# Binder design against a DUF2958 domain-containing protein

Target sequence: MIEIQRERRGYDFVPTEATEWAKLYSTENVKAGEKLLVAHYFIGGMDWYVAEIDVEASLAFGYAMLRQGGDEWGYFSLDELEKIAVHPIAVVERDLYWTPKPAREVLPPEAWDWGE

Starting binder: GKEEFVEKLIEVVIALLEGNLFEAQELFEEVVEEIKKKFSKEEAKEIAEDFREEAKKNKKIQELLEKYGKGSRKMYQKVVEQMFAEILEEFSQ

The two are predicted to dock like this:
């Protein structure tokens, strides 16, 4: 993917350790609440939690908290996330203090039973 | 007065932290344009400095940052400094 805000962030939007994260479709047999959330992206009050990734496609599967009824599991493009901004004062950031943890430790109960 | 604009800049941050990105964008553009129209360079600097100081103390901002964790605090610091810089850029360059 092509980063346009790399200099502003001062870190890689998709880190090199992403090659070790679960690949797309690899956690199908894991209950939603038990899926490991390996990354957290945010801008203000909006959040995207990553459970699975295709690094080459810049495509993630995870839980998006867009608020106002927009909270759900789904696919999202990290290339598109990288370009979201409140111009010029804020961009989507990767949570650099994030440690991988099960979805049920972070997400609300309605997210734990998704898909099954 | 200048205080009104400090309050509007605070509202931008609050809208952002509440996830109202469109509102934050529109309000910021309007506030900066109005500051440019109404105030001298020195007055705009005072507004930006007062905004930075007031944002640090604002109870609603503190409440929202507590709710959203450490990552939001780091982003918030970048946002406030960028807003400060944008106000000054209108008059300096």
């Amino acid at each position: 993917m092509i980063e346009i805000q790399r200099e502003r962030r001062g870190y890689d939007f998709v880190p090199t350790e992403a090659t070790e994260w679960a690949k797309l479709y690899s956690t199908e047999n894991v209950k939603a609440g038990e899926k490991l959330l390996v990354a957290h992206y945010f801008i203000g009050g909006m959040d995207w939690y990553v459970a699975e990734i295709d690094v080459e496609a810049s495509l993630a599967f995870g839980y998006a908290m867009l608020r106002q009824g927009g909270d759900e599991w789904g696919y999202f493009s990290l290339d598109e996330l990288e370009k979201i901004a409140v111009h010029p004062i804020a961009v989507v950031e990767r949570d650099l203090y994030w440690t991988p943890k099960p979805a049920r430790e972070v997400l609300p109960p309605e997210a734990w039973d998704w898909g099954e | 007065g200048k205080e009104e604009f400090v309050e509007k800049l605070i509202e931008v941050v609050i809208a952002l932290l509440e996830g109202n990105l469109f509102e934050a964008q529109e309000l910021f553009e309007e506030v900066v344009e109005e500051i440019k129209k109404k105030f001298s360079k020195e007055e705009a600097k005072e507004i930006a400095e007062d905004f930075r100081e007031e944002a640090k103390k604002n109870k609603k901002i503190q409440e929202l940052l507590e709710k959203y964790g450490k990552g939001s605090r780091k982003m918030y610091q970048k946002v406030v400094e960028q807003m400060f810089a944008e106000i000054l850029e209108e008059f300096s360059q």

Every structure here is computed, as is each binding outcome drawn from it; nothing is measured.

## 1. p.Phe28Tyr

True or false: p.Phe28Tyr costs the binder some of its binding.

Prediction: False; binding is retained. In binder helix 2, either ring rests against the target's Pro88 and Ile89, so the added hydroxyl seems tolerated without net benefit. The parent, meaning the best design so far, remains the starting binder.

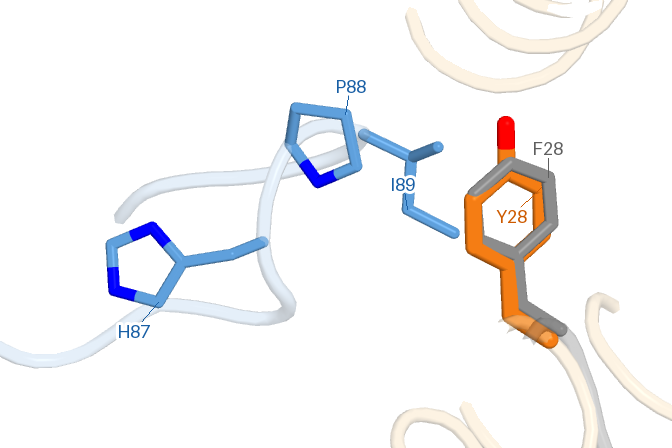
The p.Phe28Tyr swap beside target His87, Pro88 and Ile89, with the old side chain gray, the new one orange and target residues blue. Each close-up shows one of several predicted models, with close polar atoms joined by dashes; some don't hold up in repeat predictions, and the text doesn't count them.

## 2. p.Glu18Asp

Is binding preserved in the p.Glu18Asp mutant?

Prediction: Yes, essentially preserved. Glu18, in binder helix 1, only grazes target Gly45. The shorter Asp forms a salt bridge and a backbone hydrogen bond with target Arg67, yet brings no advantage, perhaps because water competes for these partners. The parent stays.

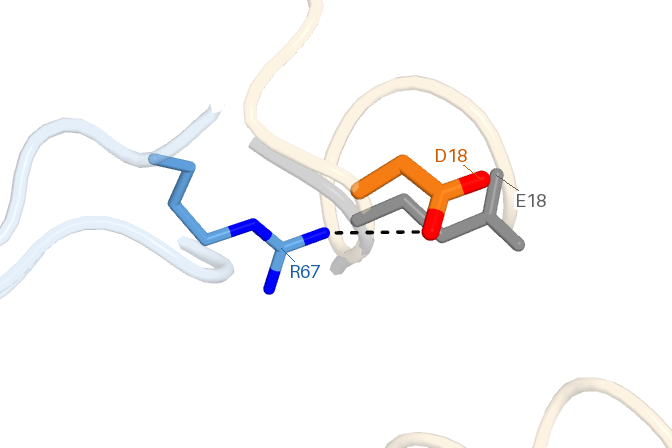
The p.Glu18Asp swap near target Arg67.

## 3. p.Val12Tyr

Is the effect of p.Val12Tyr on affinity positive, negative or null?

Prediction: Strongly negative. Val12, in binder helix 1, makes only slight contact with target Ile89, and with Tyr no reliable binding arrangement emerges. The large ring may crowd the interface or the binder's own core. The swap is dropped.

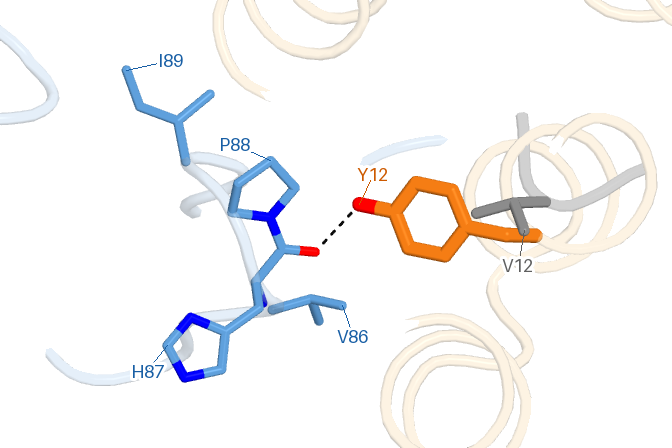
The p.Val12Tyr swap with target Val86, His87, Pro88 and Ile89.

## 4. p.Gln25Leu

Does p.Gln25Leu make a worse binder than the parent?

Prediction: Yes, it binds far worse. From binder helix 2, Gln25 lies against target Val86 and His87 and hydrogen-bonds to the His87 backbone. Leu has no polar group to make that bond, which may explain why the mutant cannot be placed with confidence. Gln25 stays.

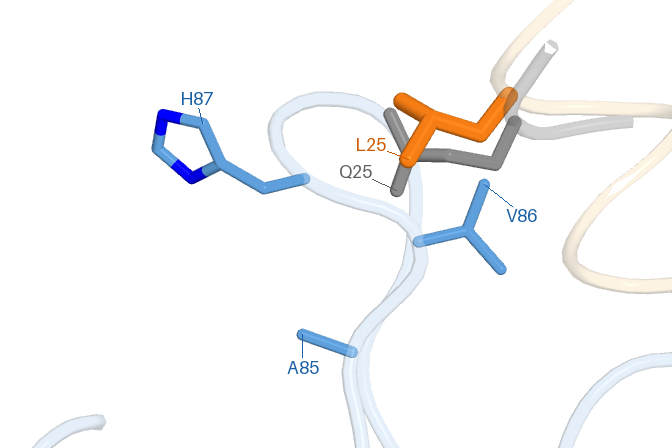
The p.Gln25Leu swap beside target Ala85, Val86 and His87.

## 5. p.Ala24Trp

How does p.Ala24Trp change the binder's engagement with the target?

Prediction: It weakens engagement greatly. Ala24, in binder helix 2, just brushes target Val86, and the Trp mutant has no dependable modelled complex. A light contact need not mean there is room for an indole ring. Ala24 is kept.

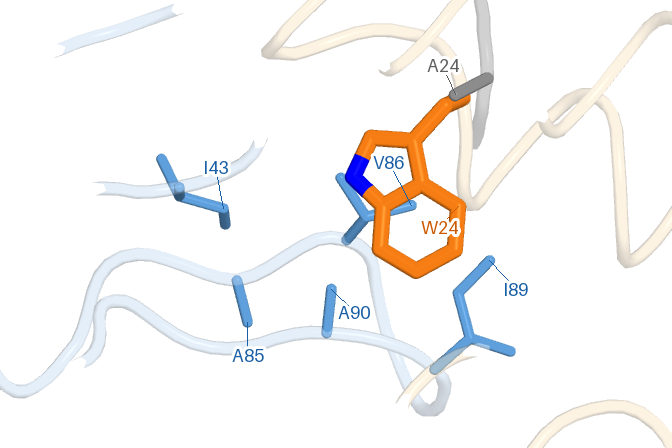
The p.Ala24Trp mutant laid onto the parent's pose, near target Ile43, Val86 and Ile89.

## 6. p.Leu16Thr

Is p.Leu16Thr harmful or helpful to the complex?

Prediction: Very harmful. Leu16, in binder helix 1, nestles against target Gly44, Val86 and Ala90, while its backbone hydrogen-bonds to that of target Gly45. Shorter and more polar, Thr probably cannot fill this nonpolar patch, and no convincing docking is found. The parent stands.

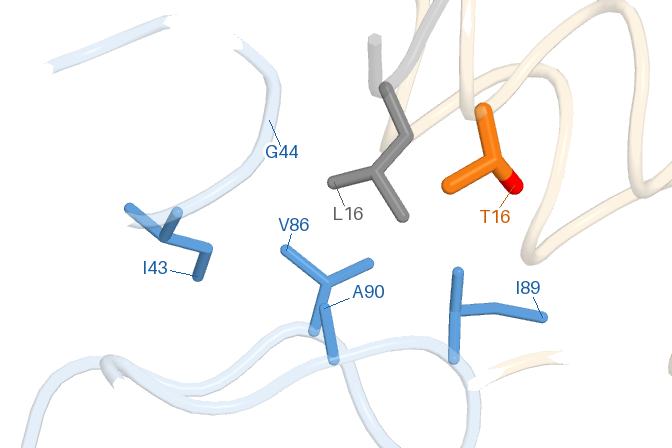
The p.Leu16Thr swap among target Ile43, Gly44, Val86 and Ala90.

## 7. p.Leu16Ser

True or false: p.Leu16Ser costs the binder some of its binding.

Prediction: True, binding is lost. The binder adopts a different pose, in which Ser16 has none of leucine's contacts and merely skims target Ile89. Missing nonpolar bulk is again a likely cause, though the contacts do not explain why Ser suffers less than Thr. Leu16 stays.

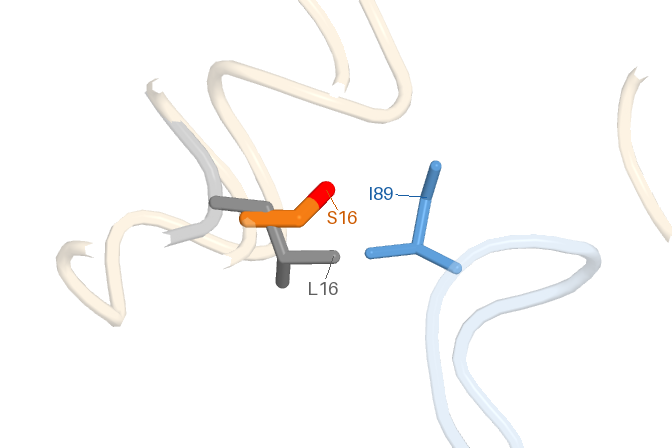
The p.Leu16Ser swap near target Ile89, with the old binder laid onto the new pose.

## 8. p.Leu16His

Is binding preserved in the p.Leu16His mutant?

Prediction: No, it is reduced. His16 touches target Gly44 and hydrogen-bonds to its backbone but gives up target Val86 and Ala90. The pose shifts, adding some contacts while breaking the salt bridge from binder Lys78 to target Glu93. Bulk alone seems insufficient without leucine's shape and nonpolar surface, so the parent is unchanged.

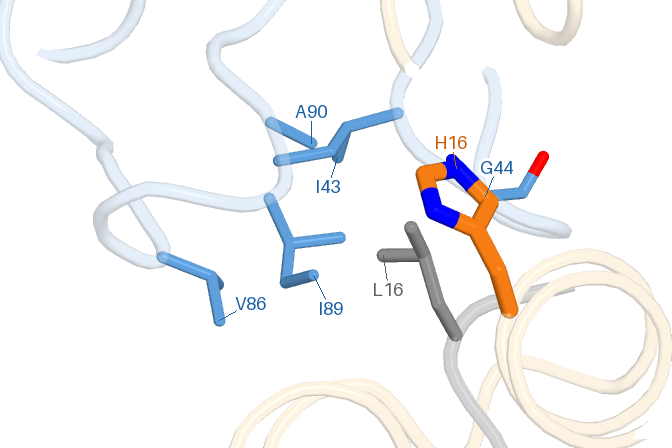
The p.Leu16His swap among target Gly44, Val86, Ile89 and Ala90.

## 9. p.Gln25Ser

Is the effect of p.Gln25Ser on affinity positive, negative or null?

Prediction: Strongly negative. As with Leu, no trustworthy pose results. Ser can hydrogen-bond but is probably too short to reach the target's His87 backbone or cover its Val86. The two mutants together suggest that this position needs both length and a polar tip. Gln25 remains.

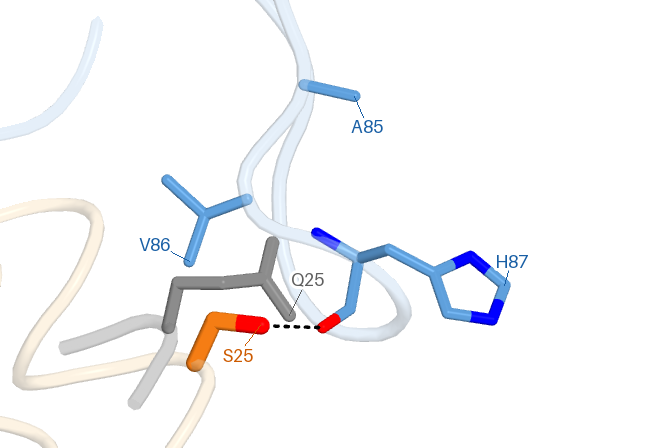
The p.Gln25Ser swap beside target Ala85, Val86 and His87.

## 10. p.Gly19Met

Does p.Gly19Met make a worse binder than the parent?

Prediction: Yes, it binds worse. Gly19, in the loop after binder helix 1, hardly meets target Gly45 and Met46, whereas Met presses against both and against Arg67. However, two hydrogen bonds vanish: binder Leu16 to target Gly45, and binder Asn20 to target Gln68. The long side chain may wedge the loops apart, and it is not kept.

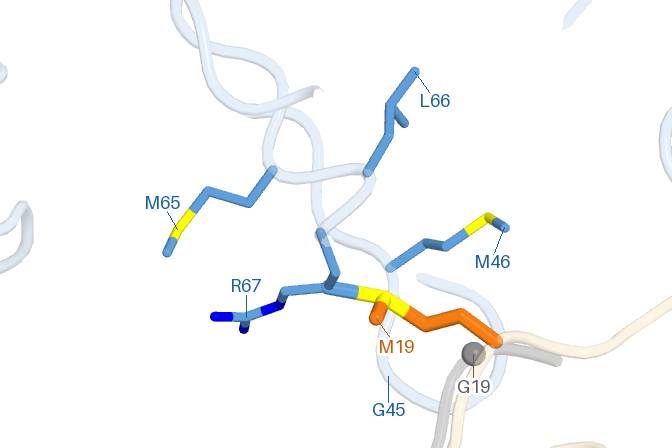
The p.Gly19Met swap near target Gly45, Met46, Leu66 and Arg67.

## 11. p.Ala24Met

How does p.Ala24Met change the binder's engagement with the target?

Prediction: It weakens engagement greatly. Met is slimmer and more flexible than Trp, yet it too leaves the binder without a credible placement. The space where Ala24 approaches target Val86 appears to admit only a small side chain. The parent carries on.

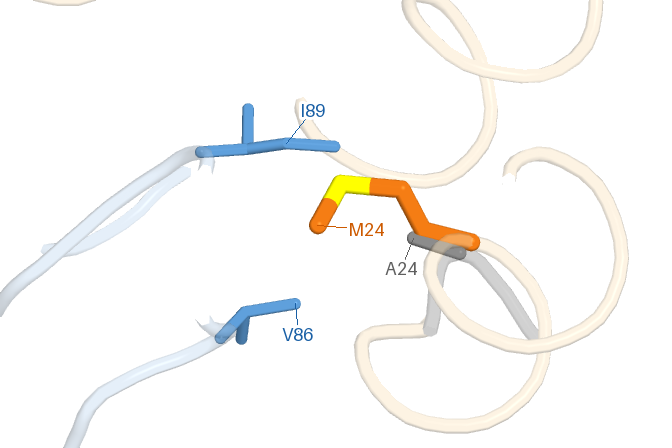
The p.Ala24Met swap near target Val86 and Ile89.

## 12. p.Gly19Ala

Is p.Gly19Ala harmful or helpful to the complex?

Prediction: Helpful. Ala turns glycine's faint touch into close contact with target Gly45, Met46 and Arg67, the same partners Met reached, while the neighbouring hydrogen bonds survive. Binder Lys74 also gains contact and a hydrogen bond with target Tyr97. A methyl group seems to fill the gap without forcing it open. This mutant becomes the parent.

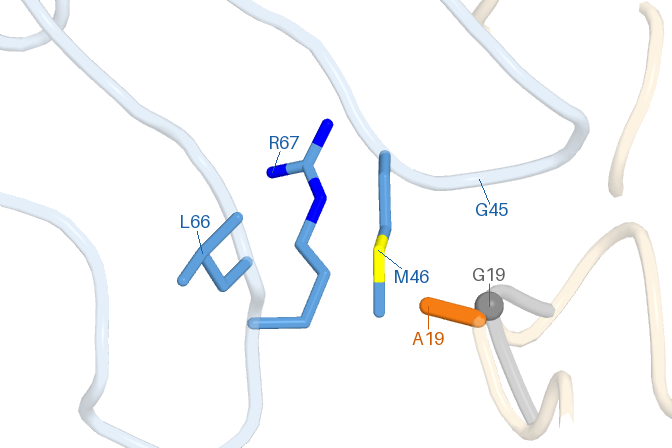
The p.Gly19Ala swap near target Gly45, Met46, Leu66 and Arg67.

## 13. p.Gln82Leu

True or false: p.Gln82Leu costs the binder some of its binding.

Prediction: True, binding is lost. In binder helix 5, both Gln and Leu lean on target Ile89, so the more hydrophobic residue wins no new partner. The hydrogen bond from binder Lys74 to target Tyr97 disappears, but the local contacts offer no clear explanation. Gln82 stays.

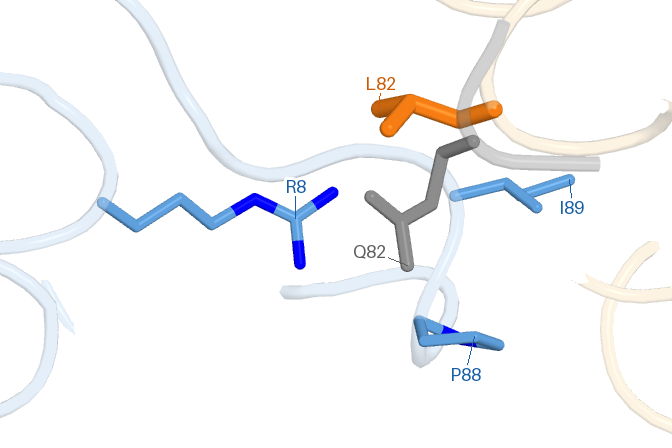
The p.Gln82Leu swap with target Arg8, Pro88 and Ile89.

## 14. p.Glu18Met

Is binding preserved in the p.Glu18Met mutant?

Prediction: Yes, essentially preserved. Neither this parent's Glu18 nor Met holds a lasting contact with the target, although binder Gln25 slips away from target Val86 in the mutant. Taken with the Asp result, this suggests that charge here matters little. The parent is retained.

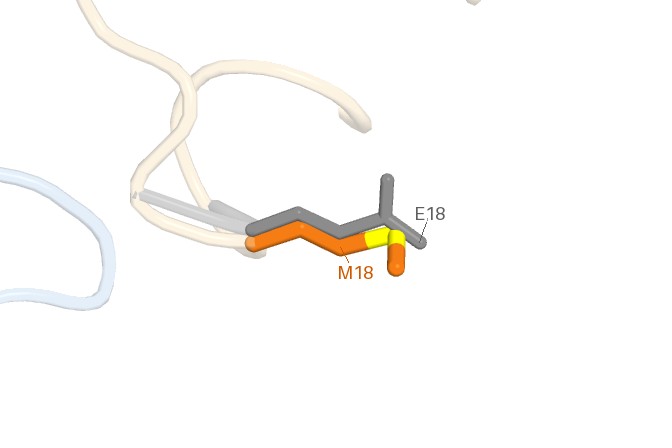
The p.Glu18Met swap, with no target residue close enough to be drawn.

## 15. p.Leu17Lys

Is the effect of p.Leu17Lys on affinity positive, negative or null?

Prediction: Negative. Both residues, in binder helix 1, only skirt target Gly44 and Gly45. Binder Met75 and Tyr76 pick up contacts with target Ile43 and Gly44 respectively, while binder Ala19 loses target Met46. A charge with no partner may unsettle the fit along this target loop. Leu17 is kept.

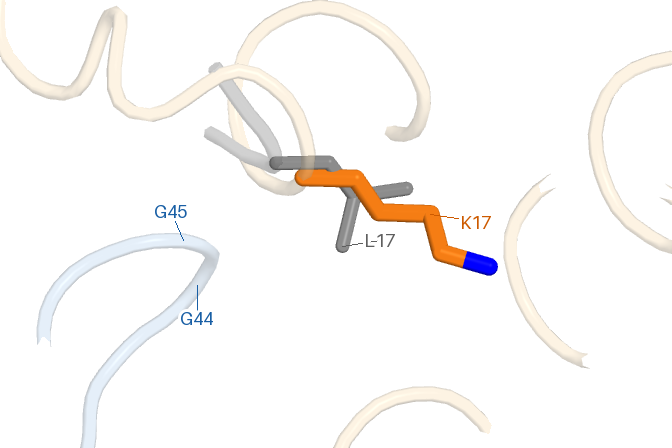
The p.Leu17Lys swap beside target Gly44 and Gly45.

## 16. p.Gly71Pro

Does p.Gly71Pro make a worse binder than the parent?

Prediction: No, it binds better. In the loop before binder helix 5, Gly71 scarcely reaches target Phe42, Asp95 and Tyr97, whereas Pro sits against all three. Its ring offers nonpolar surface to the aromatics and may stiffen the loop. The gain comes even though binder Leu16 loses target Val86 and binder Lys74 loses its hydrogen bond to target Tyr97. This is the new parent.

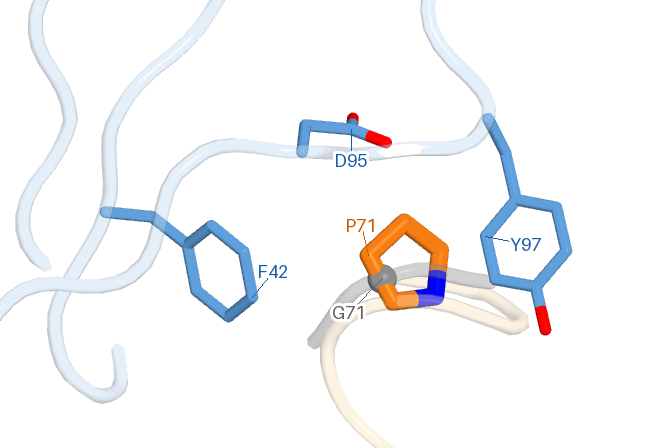
The p.Gly71Pro swap with target Phe42, Asp95 and Tyr97.

## 17. p.Lys74Arg

How does p.Lys74Arg change the binder's engagement with the target?

Prediction: It weakens engagement. Lys74, in binder helix 5, now lightly touches target Tyr97, and Arg lies against it more fully. Binder Leu16 regains target Val86, but binder Lys70 and Pro71 both lose Tyr97, and binder Met75 loses target Glu93. The broad guanidinium group may displace its neighbours. Lys74 stays.

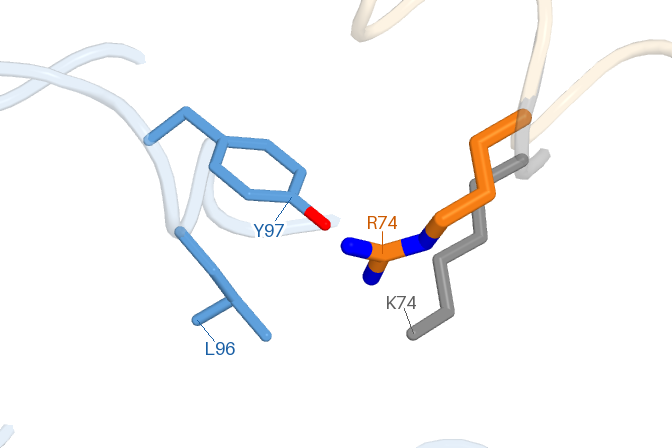
The p.Lys74Arg swap beside target Leu96 and Tyr97.

## 18. p.Met75Gln

Is p.Met75Gln harmful or helpful to the complex?

Prediction: Helpful. Met75, in binder helix 5, contacts target Phe42, Gly44 and Glu93. Gln keeps Phe42, trades the others for Asp95, Leu96 and Tyr97, and hydrogen-bonds to the backbones of target Arg94 and Leu96. An amide of similar length to Met can pair with exposed backbone, which plausibly outweighs losses such as binder Pro71's contact with target Asp95. The mutant takes over as parent.

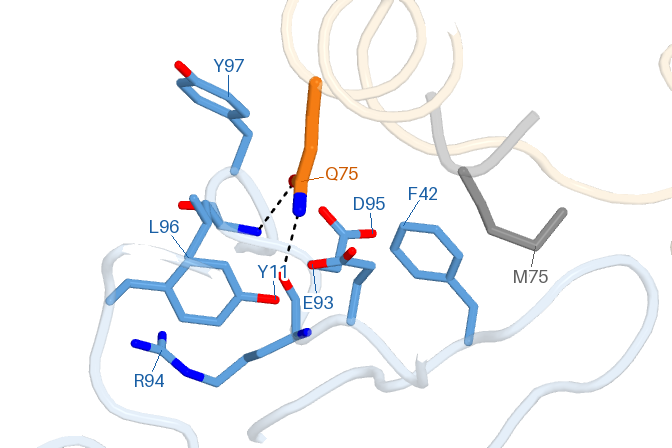
The p.Met75Gln swap with target Phe42 and Glu93 through Tyr97, the old binder laid onto the new pose.

## 19. p.Gln75Tyr

True or false: p.Gln75Tyr costs the binder some of its binding.

Prediction: True, and the loss is large. Tyr contacts target Phe42 and Glu93, much as Met did, but forfeits both backbone hydrogen bonds and the contacts with target Asp95 through Tyr97. A restored salt bridge from binder Lys78 to target Glu93 does not compensate. The rigid ring seems unable to fit where the amide does, so Gln75 stays.

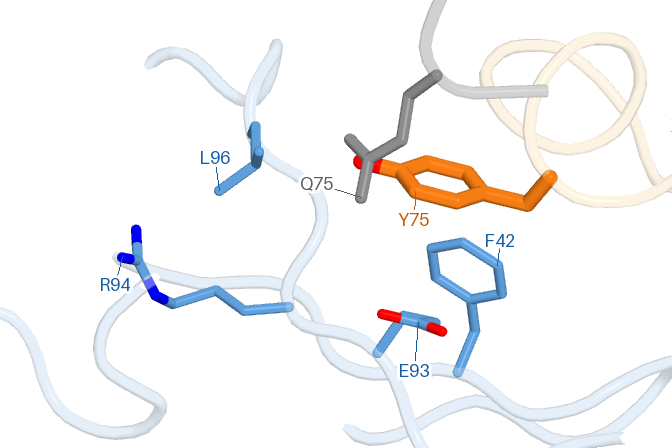
The p.Gln75Tyr swap with target Phe42, Glu93, Arg94 and Leu96, the old binder laid onto the new pose.

## The final design

The best design carries p.Gly19Ala, p.Gly71Pro and p.Met75Gln, and is predicted to bind far better than the starting binder, with a confidently modelled interface.

Final sequence: GKEEFVEKLIEVVIALLEANLFEAQELFEEVVEEIKKKFSKEEAKEIAEDFREEAKKNKKIQELLEKYGKPSRKQYQKVVEQMFAEILEEFSQ

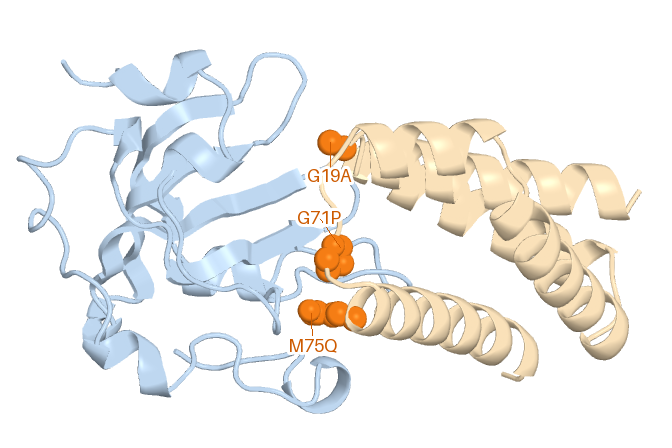
The whole final complex, with the target pale blue, the binder pale orange and side chains that differ from the start as orange spheres.

## What does this target want from a binder?

The predictions favor nonpolar cover for the target's Val86 to Ala90 loop and the nearby Ile43 to Met46 stretch. Binder Leu16 is central, and Thr, Ser and His all fall short of it. Binder Leu21, Met83 and Ile87 add untested nonpolar contacts, while either Phe or Tyr serves at position 28.

They also favor glutamine at binder positions 25 and 75, where a long side chain with an amide tip can bond to target backbone: His87 for the first, Arg94 and Leu96 for the second. In the binder's loops, compact additions do well, with Ala19 against target Gly45, Met46 and Arg67, and Pro71 against target Phe42.

Extra bulk at binder positions 12 and 24 is disfavored, as are Lys17, Met19, Arg74, Tyr75 and Leu82, while position 18 appears indifferent. A new contact tends to improve predicted binding when it suits the space and spares the main interactions around it.